Fitting an antibody Fv to a YolD-like protein

An exposed patch of nonpolar side chains bordered by acids and bases poses a chemical problem: a binder must cover the hydrophobic surface without burying polar groups that have no partner. Here the patch belongs to a YolD-like family protein from Bacillaceae and spans several strand residues, a loop and part of a helix.

Target sequence: MLKERGMKKWQGFILPEQVEAMAWLADEMAKVDKPVVDEYQRIEFDSRVDFAMEFNLPVEFTVWTAGRFSKVNGHVKYVDMISQQFRVKLANGLIERVSMADVVDVTVVED

Starting Fv: VH: QVQLVQSGAEVKKPGASVKVSCKASGYDFDIPYFHWVRQAPGQGLEWMGYIDTEDGKTKYNEKFRGKATMTSDTSASTAYMELSSLRSDDTAVYYCARLSPRSNAMAYWGQGTTVTVSS VL: DIVMTQSPSTLSASVGDRVTITCKASQDIYNRLAWYQQKPGKAPKLLISDASRLQSGVPSRFSGSGSGTEFTLTISSLQPDDFATYFCQQDLNFPYTFGQGTKLEIK

Antibody residues are marked HC (heavy chain) or LC (light chain), and unmarked residues belong to the target. Numbering is sequential along each chain. All structures and binding changes come from a model's predictions of each interface, not from measurement. Each candidate is built on the template, the best design so far.

1. The first candidate combines HC Y33I, P101F and R102Y. HC Tyr33 lies against Tyr78, Asp80 and Ile82 and hydrogen-bonds to Asp80. HC Pro101 makes a backbone hydrogen bond with Val79, while HC Arg102 pairs with Asp50 and touches Met53. The predicted effect is strongly negative. No reliable complex emerges, and the loss cannot be assigned to any one substitution.

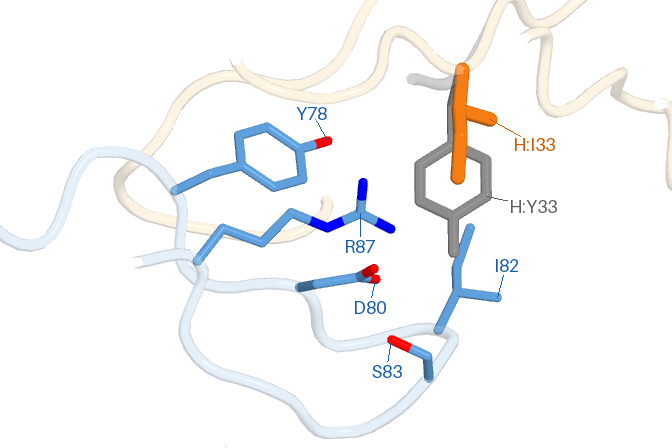
HC Y33I is overlaid on the template's pose near Tyr78, Asp80 and Ile82, with the old side chain gray, the new one orange and target residues blue. In every panel, a dashed line is a polar contact in that particular model; only those that persist from model to model count as bonds in the text.

2. HC N104L replaces a CDR-H3 asparagine that rests against Met81. Predicted affinity is lower. Leucine still touches Met81, but HC Leu99 loses contact with Tyr78, so the cost in this template may arise from a shift elsewhere in the loop.

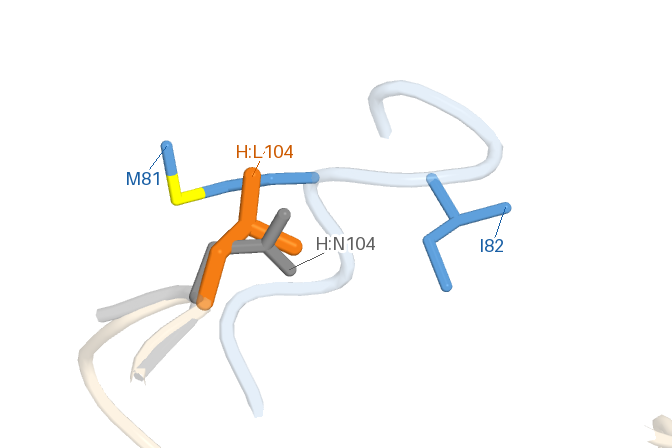
HC N104L appears beside Met81 and Ile82, with the template overlaid on the new pose.

3. HC D52K and S100D accompany LC R32S. HC Asp52 grazes Arg87 and Arg97, HC Ser100 grazes Tyr78, and LC Arg32 leans on Met81. Together they are predicted to impair binding severely, and the Fv cannot be placed with confidence. Lysine near two target arginines may be repelled, although its effect is not isolated.

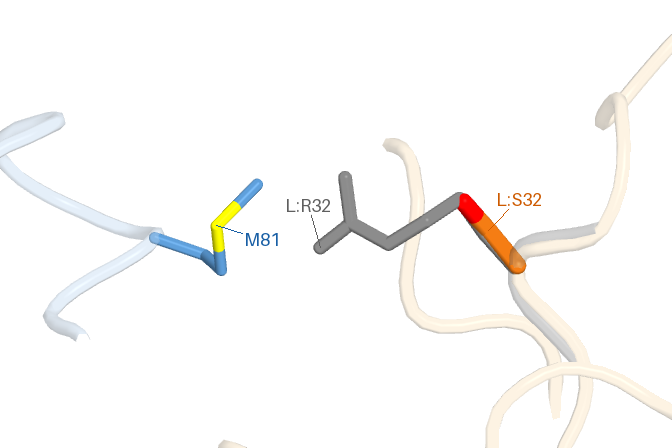
LC R32S is shown with Met81, overlaid on the template's pose.

4. HC F29W, Y50W and E54R alter CDR-H1 and CDR-H2. HC Phe29 contacts Lys77 and Ile95, HC Tyr50 contacts Ile82, and HC Glu54 forms salt bridges with Arg87 and Arg97. Predicted affinity is essentially unchanged, and the template stays. HC Trp50 still covers Ile82, but HC Trp29 has no steady partner and HC Arg54 sits near the like-charged Arg87. New contacts, including a salt bridge from HC Arg102 to the target's Glu54, may compensate.

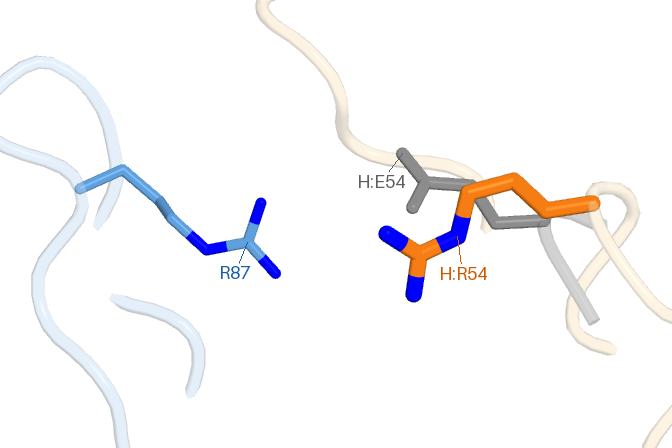
HC E54R appears near Arg87, with the template overlaid on the new pose.

5. HC P101S is joined by LC F94Y and Y96S. HC Pro101 bonds to the Val79 backbone, while in CDR-L3, LC Phe94 presses on Ile82 and LC Tyr96 brushes it. The set is predicted to destabilize the complex. The backbone bond survives, LC Tyr94 touches Ile82, and LC Tyr30 gains contacts. However, LC Ser96 has no steady contact, HC Pro32 leaves Arg87 and HC Leu99 leaves Tyr78, losses that may outweigh the gains.

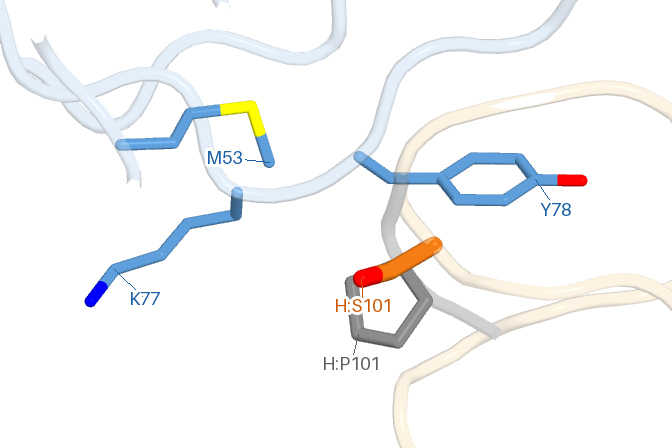
HC P101S is shown with Met53, Lys77 and Tyr78.

6. This candidate carries HC F29W, H35E and P101F. HC Phe29 lies on Lys77 and Ile95, HC His35 just reaches Ile82, and HC Pro101 bonds to Val79. The combination is predicted to be tolerated but does not displace the template. HC Trp29 only grazes Arg87, and HC Glu35 remains marginal to Ile82. HC Phe101 keeps the Val79 bond, presumably because it uses only main-chain atoms.

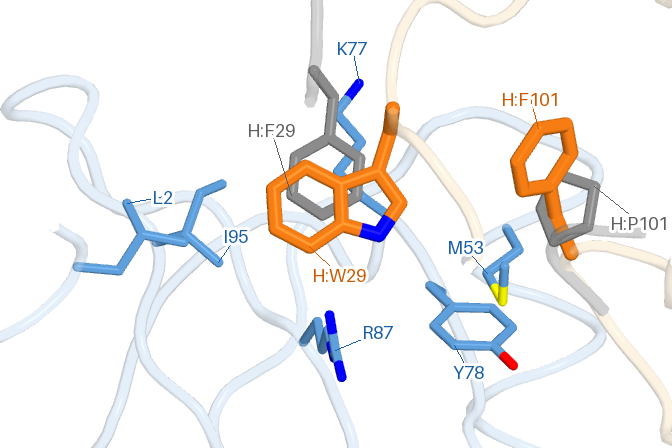
HC P101F and F29W are shown with Met53, Lys77, Tyr78, Arg87 and Ile95.

7. HC F29D, R102D and N104D put aspartate at positions that contact Lys77 and Ile95, Asp50 and Met53, and Met81, respectively. Predicted affinity is much lower, with no dependable binding geometry. Plausibly, attraction to Asp50 becomes repulsion and the carboxylates suit their nonpolar neighbors poorly, but these effects cannot be separated.

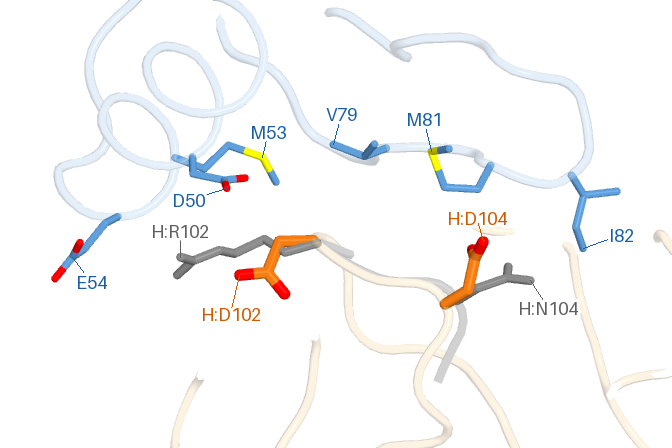
HC R102D and N104D are shown with target residues Asp50, Met53, Glu54 and Met81.

8. HC F29W, Y33F and D52G come together. HC Phe29 touches Lys77 and Ile95, HC Tyr33 contacts Tyr78 and Ile82 while bonding to Asp80, and HC Asp52 skims Arg87 and Arg97. The candidate is predicted to be highly damaging, and its position on the target is uncertain. Because candidate 6 accommodates HC F29W, the likelier causes are loss of the tyrosine hydroxyl or a CDR-H2 loosened by glycine.

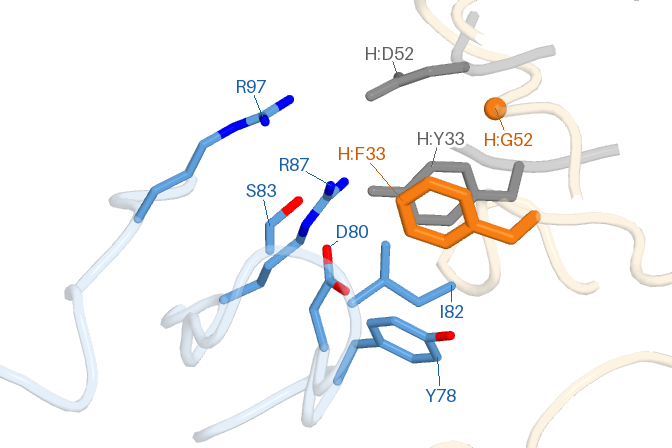
HC Y33F and D52G are shown with Tyr78, Asp80, Ile82, Arg87 and Arg97.

9. LC R32K exchanges the CDR-L1 arginine on Met81 for another long, basic residue. The predicted effect is neutral, so the template is retained. Lysine makes no steady target contact, HC Leu99 leaves Tyr78, and HC Arg102 gains a salt bridge with the target's Glu54. Contact with Met81 from this position appears dispensable.

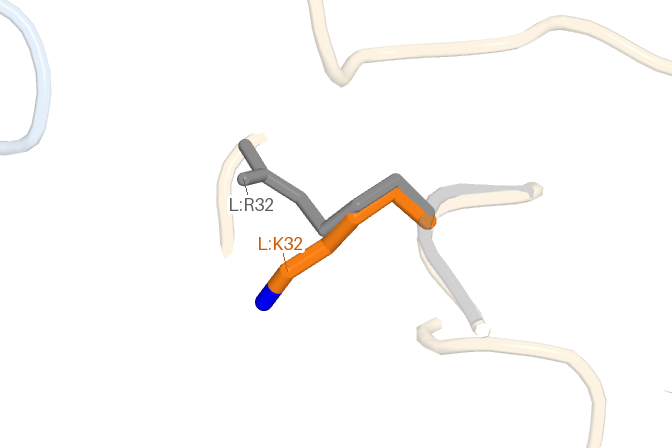
LC R32K is shown with the template overlaid on the new pose and no target residue close enough to draw.

10. LC R32S, now alone, replaces the same Met81 contact with a small, neutral side chain. It is predicted to impair binding, and no reliable arrangement is found. Comparison with lysine suggests that length or positive charge matters here, though the contacts do not show why.

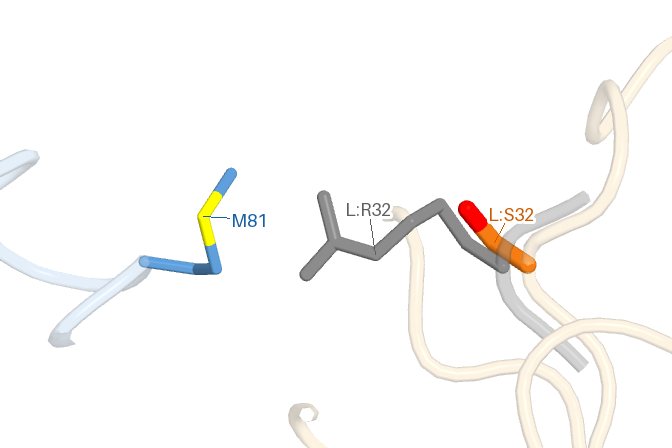
LC R32S is shown beside Met81.

11. HC E54I removes the carboxylate that pairs with Arg87 and Arg97. Predicted affinity is about the same, and the template stands. Isoleucine scarcely reaches either arginine. The salt bridges may contribute little overall, as often happens when water competes for the charges.

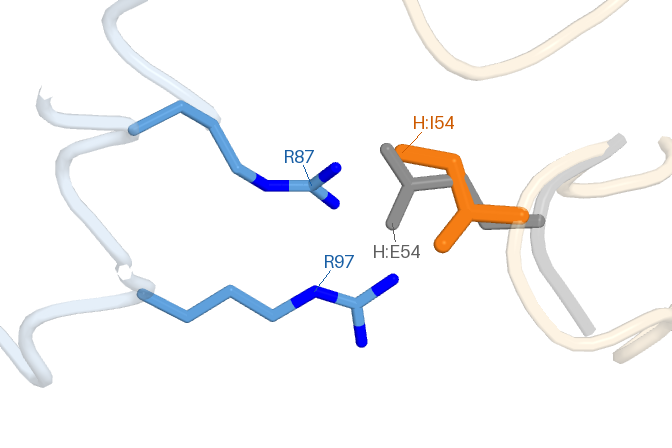
HC E54I is shown with Arg87 and Arg97.

12. HC Y50S removes a CDR-H2 ring that lies against Ile82. The predicted effect is negative, and the complex is no longer well defined. Since tryptophan preserves this contact in candidate 4, Ile82 probably needs a broad side chain to cover it.

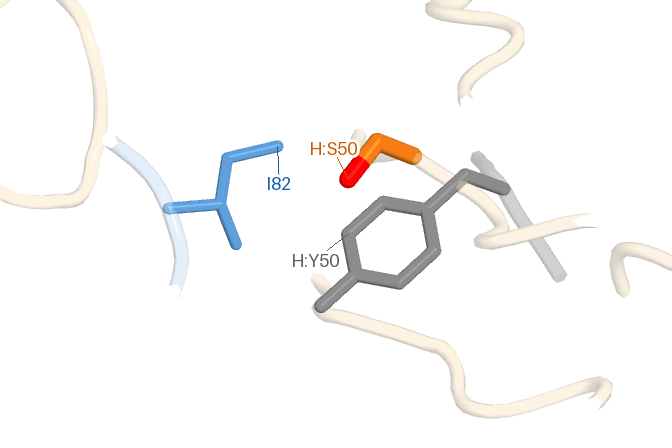
HC Y50S is shown beside Ile82.

13. HC L99E introduces an acid where a CDR-H3 leucine touches Tyr78. This substitution is predicted to stabilize the complex greatly. HC Glu99 hydrogen-bonds to Tyr78, and HC Arg102 gains a salt bridge with the target's Glu54, although HC Pro32 leaves Arg87. That bridge also appears in neutral candidates 4 and 9, so giving the Tyr78 hydroxyl an acceptor is the likelier source of the gain. The candidate becomes the template.

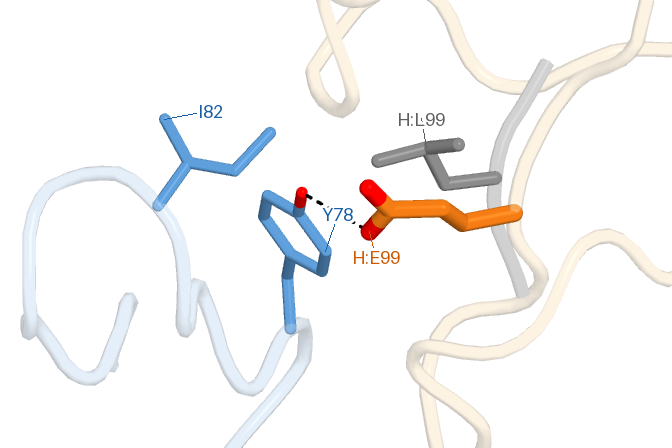
HC L99E is shown with Tyr78 and Ile82.

14. HC Y33S removes the ring that contacts Tyr78 and Ile82 and presents a hydroxyl to Asp80. Predicted affinity is far lower, and no trustworthy placement remains. Serine also has a hydroxyl, but is probably too short to reach Asp80 or fill the vacated space.

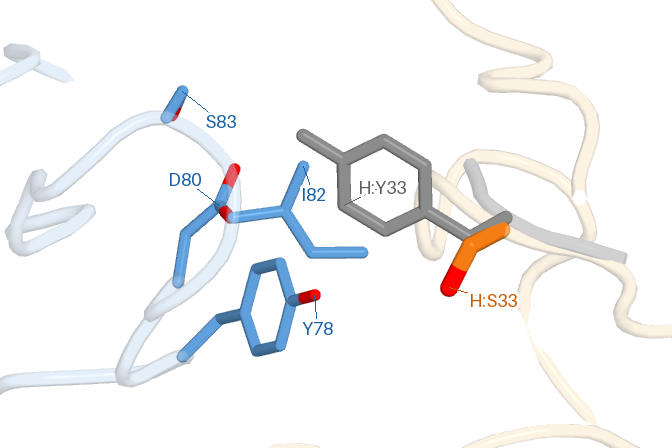
HC Y33S is overlaid on the template's pose near Tyr78, Asp80 and Ile82.

15. HC N104L is combined with LC Y30S and Y96F. HC Asn104 touches Met81, LC Tyr30 has no steady partner, and LC Tyr96 brushes Ile82. The set is predicted to improve binding and is carried forward. HC Leu104 contacts both Met81 and Ile82, while neither new LC residue steadily touches the target. Broader nonpolar coverage may explain the gain, but leucine alone is unfavorable in candidate 2, so any benefit from it seems to depend on HC Glu99 or the LC substitutions.

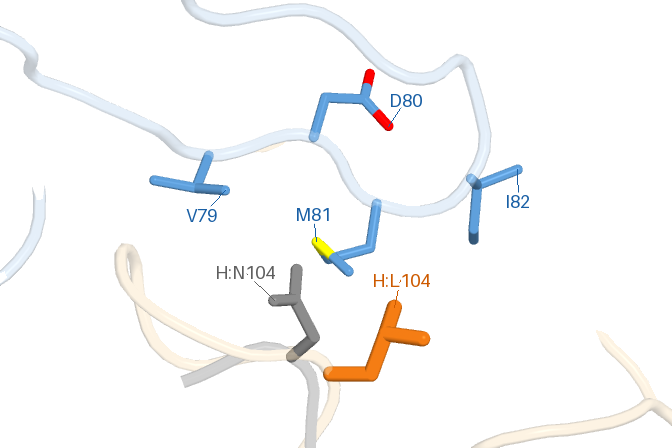
HC N104L is shown with Val79, Asp80, Met81 and Ile82.

The best design is candidate 15, which carries HC L99E and N104L with LC Y30S and Y96F. Its predicted affinity is much higher than that of the starting Fv, although confidence in the modelled interface is only moderate.

Final Fv: VH: QVQLVQSGAEVKKPGASVKVSCKASGYDFDIPYFHWVRQAPGQGLEWMGYIDTEDGKTKYNEKFRGKATMTSDTSASTAYMELSSLRSDDTAVYYCARESPRSLAMAYWGQGTTVTVSS VL: DIVMTQSPSTLSASVGDRVTITCKASQDISNRLAWYQQKPGKAPKLLISDASRLQSGVPSRFSGSGSGTEFTLTISSLQPDDFATYFCQQDLNFPFTFGQGTKLEIK

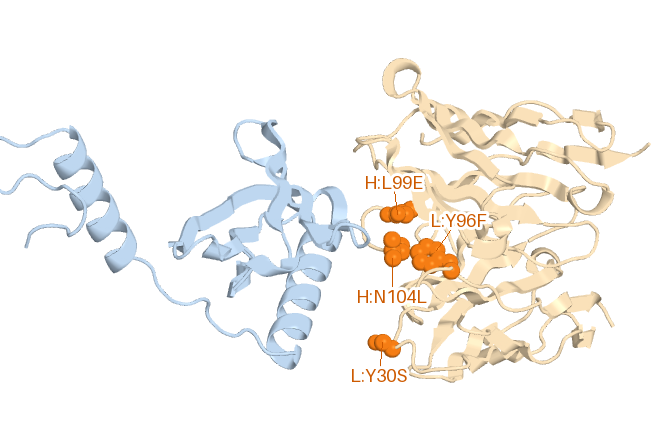
The final complex shows the target in pale blue and the Fv in pale orange, with side chains that differ from the start as orange spheres.

The predictions favor a binder that covers the stretch from Tyr78 to Ile82 while satisfying its polar groups. This means tyrosine at HC 33 for packing and the Asp80 bond, glutamate at HC 99 for the Tyr78 hydroxyl, and a large aromatic at HC 50 for Ile82, which LC Phe94 also touches. Leucine at HC 104 suits Met81 and Ile82 in the company of the other retained substitutions. Around this core, the favored models keep the HC 101 backbone bonded to Val79, arginine at HC 102 facing the acidic helix, and a long, basic residue at LC 32. HC 29 and HC 54 appear more permissive. The predictions argue against shrinking HC 33, HC 50 or LC 32 and, less certainly because the evidence comes from combinations, against replacing HC Asp52 or placing acids at HC 102 and HC 104.